# Tuning a minibinder against a BMT5-like domain protein

The target is a 25S rRNA (uridine-N(3))-methyltransferase BMT5-like domain-containing protein from Marchantiales, possibly just one domain of it.

Target sequence: MAVGTESTIPYSREQSLLLVGEGDFSFSSALATVLGRPFELISTSLDSEGLVRAKYAQSIKAVSNLKNCGAKIYYDFDATRNIFSNTQRFDRVIFNFPHAGYFKKPEWVKSVIFRHQDLILRFLRNASTMIRSDGEIHVTIQNYDPYNRWNIAELARKCGLRVKGLPLFDFSSYPGYCNRRGSGRRPGRTFPVRIGGQGRAVSECLSESFAGL

Starting 93-residue minibinder: GLSIEESKELIEKIPNMNREELRKALKEIFGVNEKALEFFADKVEEINAREGELTQEEVDEIKDGVFGDDATGDQEELFMHLMMVLDEHIESR

Modelled complex:
């Protein structure tokens, strides 16, 4: 029964959602619009408010929409540190296209891959303490070389997490979402990913391991 | 058209192609317009002639010049593969 529905997203307005590593806030804004008035959506960026506005002119509209939907926005938010109370738990902690920053050497160089893996490992350690027992951590990355060598599943295992699913990331489910480069030569430029490109990006959906094995 | 796998096989041969072969291969693999094709072929030849490693900035500049904001997911995957093949070829000299 797909009549009138383009795709199904793994989020609902009844969930408590934490989004980290936002650039221009376009994903959070698109998600908030699709959900309507989410029960709890916290959207965060490592960048200061001033830096977000300087890097991404379009962030002004996205941030305004988030506020109108009742979302909370945190700047200067380090995804590897928990600033919430020990009673605050989330149904979903979402990190789309994590990236440890711009390096001189190309993305396929082992030392660069290690830097990205280190960020993700530290994020997963933090996020694993912040999900509910039936909650999930979603990490979305490109599904081709060299990004597939980041091996999210292995990093997750080190944190007591397991891969629950690997759905294709469907950009068409999030109208207005643009995957922006966070730094480098042309910050704010999109990385277009065509629908039907056979999972140019996948979401690593991670949950707590039962036996720890 | 070529499959992803066929395109990667052709990419592996690019470092040893002359200009005419290179232009034909790039057109077949990426399907870009003539202006982008000439820019792309120029950059591949520059890379093949260089002494030093590629930088991420150079990779981004070439990608932007060839595709602008409009690369498909397949084009991005194949572009990355080409850059890795060229970088490996530089290192092998």
């Amino acid at each position: 029964m797909a009549v009138g529905t383009e795709s199904t997203i793994p989020y609902s307005r009844e969930q408590s959602l934490l989004l980290v590593g936002e650039g221009d806030f376009s994903f959070s804004s698109a998600l908030a619009t699709v959900l309507g008035r989410p029960f709890e959506l916290i959207s965060t960026s490592l960048d200061s408010e001033g830096l977000v506005r300087a890097k991404y002119a379009q962030s002004i509209k996205a941030v305004s929409n988030l506020k109108n939907c009742g979302a909370k926005i945190y700047y200067d938010f380090d995804a590897t540190r928990n600033i919430f109370s020990n009673t605050q738990r989330f149904d979903r902690v979402i990190f789309n296209f994590p990236h440890a920053g711009y390096f001189k050497k190309p993305e396929w160089v082992k030392s660069v891959i290690f830097r990205h893996q280190d960020l993700i490992l530290r994020f997963l350690r933090n996020a694993s303490t912040m999900i509910r027992s039936d909650g999930e951590i979603h990490v979305t990355i490109q599904n081709y070389d060299p990004y597939n060598r980041w091996n999210i599943a292995e990093l997750a295992r080190k944190c007591g997490l397991r891969v629950k699913g690997l759905p294709l990331f469907d950009f068409s489910s999030y109208p207005g979402y643009c995957n922006r480069r966070g730094s480098g030569r042309r910050p704010g430029r999109t990385f277009p990913v065509r629908i039907g490109g056979q999972g140019r990006a996948v979401s690593e959906c991670l949950s707590e391991s039962f036996a720890g094995l | 058209g070529l499959s992803i796998e066929e395109s990667k096989e052709l990419i592996e041969k690019i470092p040893n192609m002359n200009r005419e072969e290179l232009r034909k291969a790039l057109k077949e693999i990426f399907g870009v317009n003539e202006k982008a094709l000439e820019f792309f072929a120029d950059k591949v030849e520059e890379i093949n002639a260089r002494e030093g490693e590629l930088t991420q900035e150079e990779v981004d500049e070439i990608k932007d010049g060839v595709f602008g904001d409009d690369a498909t997911g397949d084009q991005e995957e194949l572009f990355m593969h080409l850059m890795m093949v060229l970088d490996e070829h530089i290192e092998s000299r």

All structures and binding outcomes here are computational estimates, and none has been measured.

The site is mostly loops, rich in basic and aromatic residues. Binder helices 4 and 5 gather around target W108, while binder D64, D69, D74 and E77 pair with target arginines. Binder Q56 rests against target Y102 and P106 and hydrogen-bonds to the backbone of target K104 and E107.

## Candidate 1

The binder takes Q to E at position 56, D to W at 74 and M to W at 83, and its predicted grip is far looser than the starting design's. No reliable complex emerges. Losing the acid facing target R200 or crowding target W108 from position 83 could hurt, but the substitutions cannot be separated.

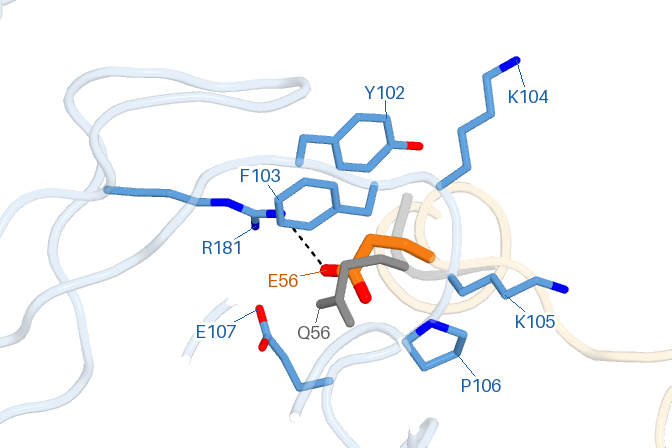
Q to E at position 56 beside target Y102, P106 and E107, with the old side chain gray, the new one orange and target residues blue. Throughout, dashed lines are the polar contacts of just the one model drawn; the discussion ignores those that don't recur across predictions.

## Candidate 2

With E to S at position 61 and E to W at 76, the variant is predicted to bind far worse. Position 61 only grazes target R185 either way. W76 gains packing against target F191 and P192, but binder T55 loses target K104 and binder M80 loses target Y147. Accommodating the indole may disturb the wider fit.

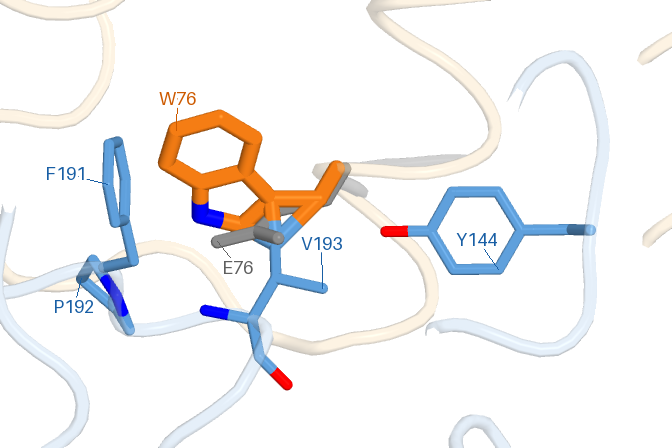
E to W at position 76, with target Y144, F191 and P192.

## Candidate 3

The sequence containing Q to M at position 56 and E to V at 57 binds far more loosely in the prediction. Its placement is uncertain. Both helix 4 positions lose polar groups, and since E57 only skims target Y102 and R185, the well-engaged Q56 seems the likelier loss.

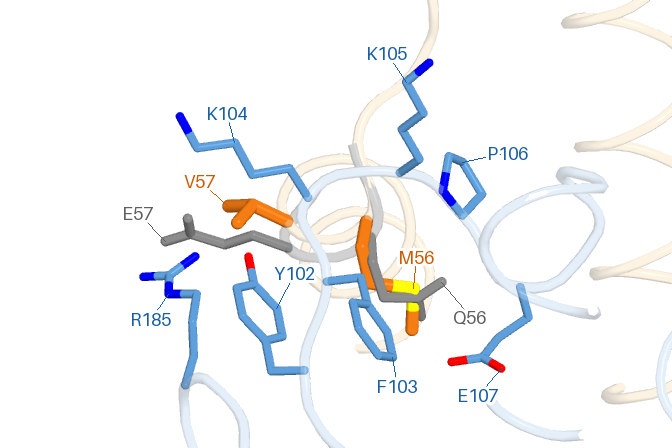
Q to M at position 56 and E to V at 57, near target Y102, P106 and R185.

## Candidate 4

K to M at position 63 and E to D at 77 tighten the computed grip, making this the incumbent, the design that later substitutions build on. The shorter D77 keeps its contact with target Y144 and its salt bridge to target R200, and now also packs against that arginine. M63 only brushes target R194, though removing a positive charge near a basic surface plausibly helps. The binder shifts, bringing its D60 against target V193.

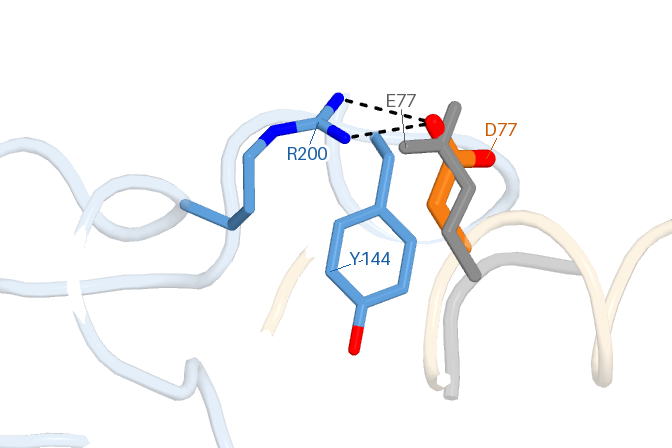
E to D at position 77, with target Y144 and R200.

## Candidate 5

The variant with D to E at position 69 and D to I at 74 is expected to bind far worse than the incumbent. Loop residue 69 trades a backbone hydrogen bond with target R194 for a salt bridge to R189, while isoleucine cannot keep the bridge to target R200. The binder moves, and its E76 loses hydrogen bonds to target G196 and G197. The losses apparently outweigh the gain.

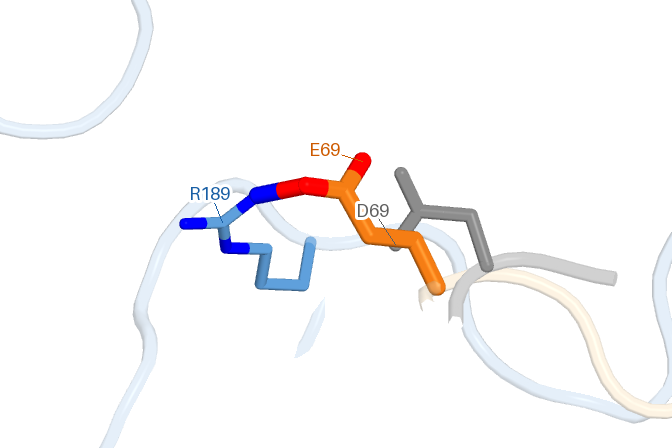
D to E at position 69 near target R189, with the old binder overlaid on the new pose.

## Candidate 6

A sequence carrying D to Q at position 69 and D to L at 87 is modelled as binding far more loosely. There is no trustworthy pose to inspect, but two acids are gone, and leucine's side chain cannot reproduce the hydrogen bond from binder D87 to target W108.

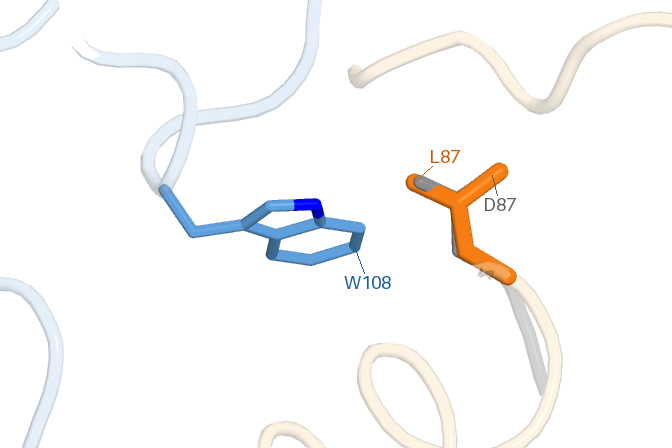
D to L at position 87 beside target W108, with the variant placed in the earlier design's pose.

## Candidate 7

E to P at position 61, D to S at 77 and D to S at 87 leave the predicted grip far looser. The complex is poorly defined. Proline may distort helix 4, while the serines replace acids that engage target R200 and W108.

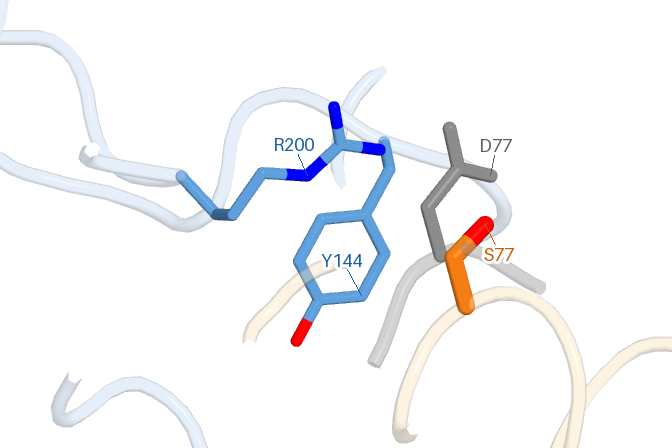
D to S at position 77, with target Y144 and R200.

## Candidate 8

With D to E at position 60 and E to M at 76, the variant is predicted to bind better and becomes the incumbent. E60 keeps the salt bridge to target R181. M76 gives up hydrogen bonds to target Y144, G196 and G197 and lies against Y144 and P192, ring surfaces that suit a flexible, nonpolar side chain. Either substitution could supply the gain.

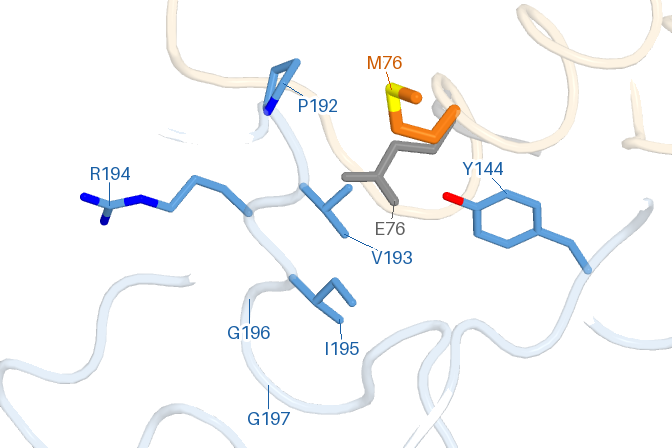
E to M at position 76, with target Y144 and P192 through G197.

## Candidate 9

The sequence with D to T at position 69 and G to Q at 73 is computed to bind far more loosely. In the incumbent, D69 only skirts the target's R189 loop, and G73 hardly reaches target Y144 and R200. With no dependable new pose, the contacts do not explain the drop.

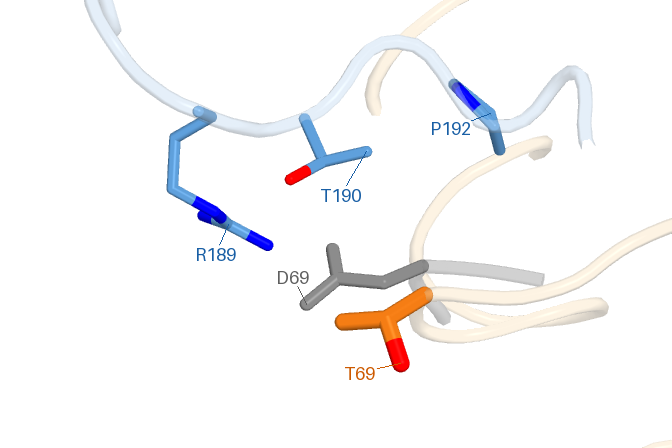
D to T at position 69 near target R189, T190 and P192, with the variant placed in the earlier design's pose.

## Candidate 10

After Q to L at position 56, M to I at 63 and G to D at 73, the modelled grip is far looser. The binder finds no convincing placement. The hydrogen bond from Q56 to target E107 and the packing of M63 against target P192 are both at risk, but the cause is unresolved.

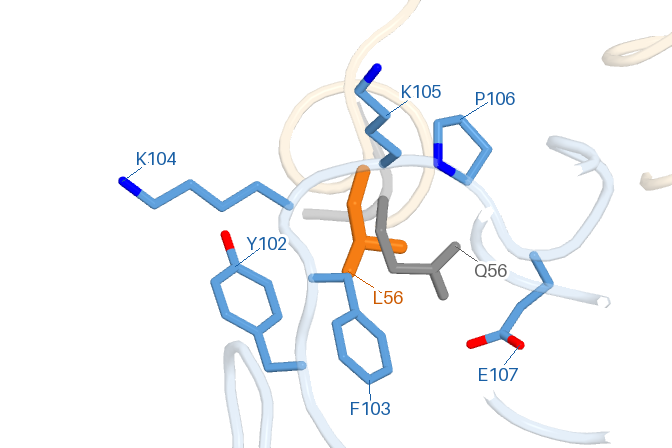
Q to L at position 56, along target Y102 through E107.

## Candidate 11

The variant with D to R at position 64 and D to E at 70 is predicted to bind far worse. The original aspartates pair with target R181 and R194, respectively. Although the new geometry is uncertain, reversing a charge beside arginines is more suspect than lengthening an acid.

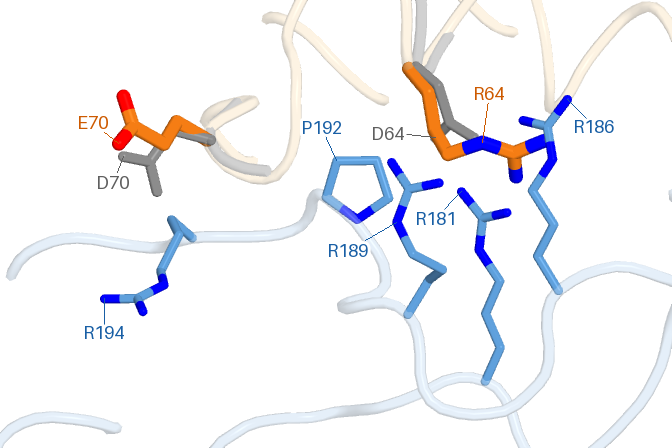
D to R at position 64 and D to E at 70 near target R181, R186 and R194, with the variant placed in the earlier design's pose.

## Candidate 12

The sequence containing G to W at position 73, M to E at 76 and M to K at 84 is expected to bind more tightly and takes over as incumbent. Where glycine offered almost nothing, W73 on helix 5 nestles among target F97, Q142, Y144, F171, G196, G197 and R200. The restored E76 hydrogen-bonds to target Y144. K84 stays against target W108 and gains a salt bridge to D145, though close to the like charge of R149. Filling the aromatic pocket is an attractive explanation, but W73 is not tested alone.

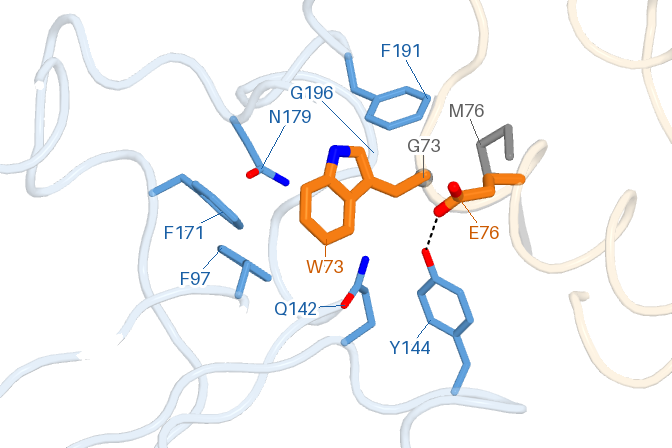
G to W at position 73 and M to E at 76 among target F97, Y144, F171 and F191, with the old binder overlaid on the new pose.

## Candidate 13

Q to L at position 56 and D to L at 64 loosen the predicted grip. L56 preserves the packing and the backbone pairing with target K104, but loses the hydrogen bond to target E107. L64 forfeits salt bridges to target R181, R185 and R186. Nonpolar bulk seems a poor replacement for these polar interactions.

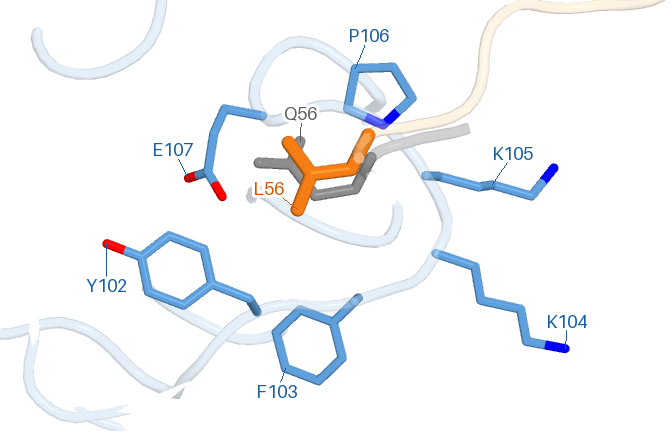
Q to L at position 56, with target Y102, K104, P106 and E107.

## Candidate 14

With D to N at position 77 and K to R at 84, the variant is computed to bind far worse. R84 has the same partners as the lysine. N77 still meets target Y144 but loses the salt bridge and packing with target R200, suggesting that the charge at 77 matters.

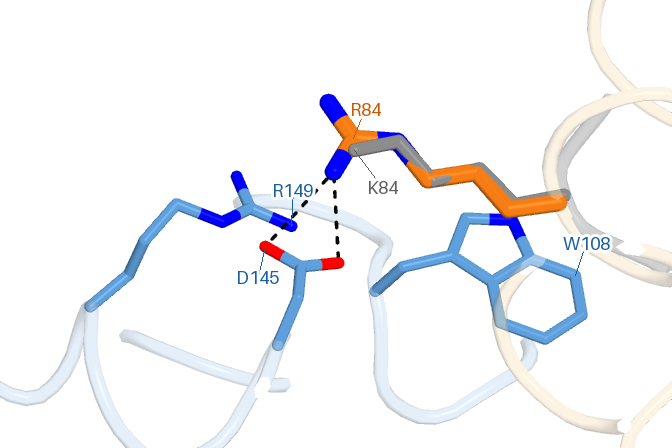
K to R at position 84, with target W108, D145 and R149.

## Candidate 15

The sequence carrying D to P at position 70 and D to G at 74 is predicted to bind far more loosely. Loop position 70 makes no lasting contact before or after, whereas G74 loses the salt bridge to target R200. Both substitutions may also alter the backbone leading into helix 5. The binder shifts, and its E60 leaves target R185 for Y102.

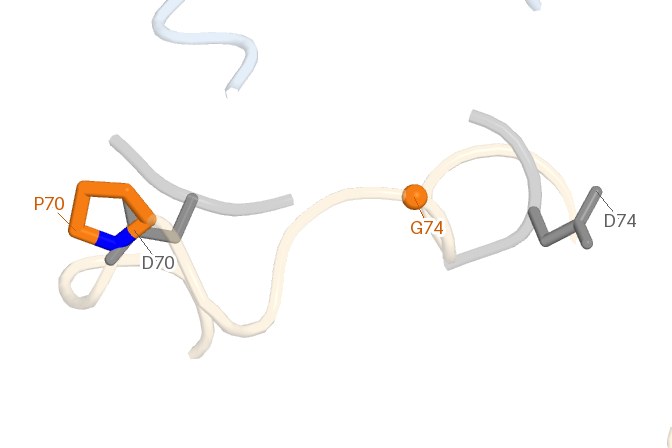
D to P at position 70 and D to G at 74, with the old binder overlaid on the new pose and no target residue near enough to draw.

## Candidate 16

E to M at position 76 and M to L at 83 make the modelled grip far looser. No credible pose results. M76 was part of an improvement in candidate 8, so either branched L83 fits poorly against target W108, or methionine at 76 is less suitable in a binder that now carries W73.

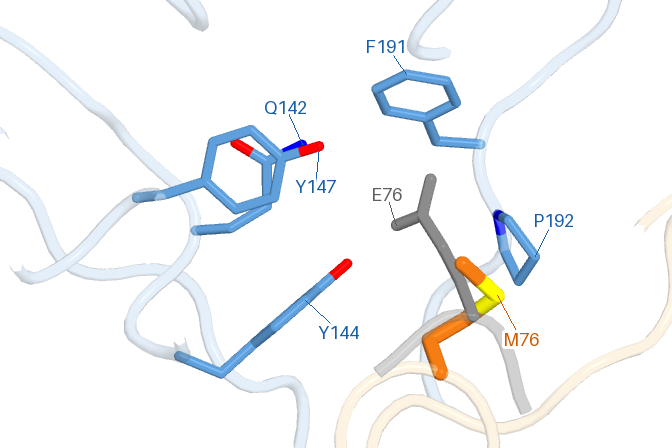
E to M at position 76, with target Y144, F191 and P192.

## The final design

Candidate 12 is the best overall and is predicted to bind far better than the start. It carries D to E at position 60, K to M at 63, G to W at 73, E to D at 77 and M to K at 84, and its modelled interface is well defined.

Final sequence: GLSIEESKELIEKIPNMNREELRKALKEIFGVNEKALEFFADKVEEINAREGELTQEEVEEIMDGVFGDDATWDQEDLFMHLMKVLDEHIESR

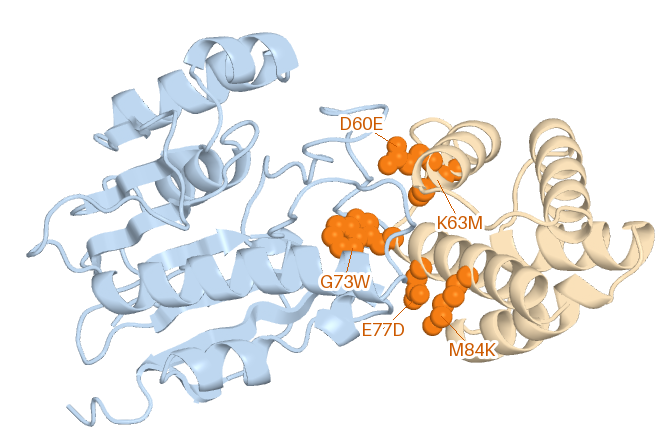
The final complex, with the target pale blue, the binder pale orange and side chains that differ from the start as orange spheres.

## What this target wants

The predictions favor acids facing the target's arginines: binder E60, E61, D64 and D69 along the target's R181 to R189 stretch, and binder D74 and D77 at target R200. They also favor a large aromatic at binder position 73, methionine at 63 against target F191, and glutamine at 56 along the target's Y102 to E107 loop. Target W108 is best left surrounded by the binder's nonpolar L54, V59, M80 and M83, with D87 supplying a hydrogen bond and K84 also reaching target D145. Binder position 76 can take glutamate or methionine, depending on context.

Because substitutions always come in groups here, these preferences are inferences. Still, every candidate that replaces binder Q56, D69 or M83, or removes the negative charge at 64, 74, 77 or 87, is predicted to bind worse, so those are the changes to avoid.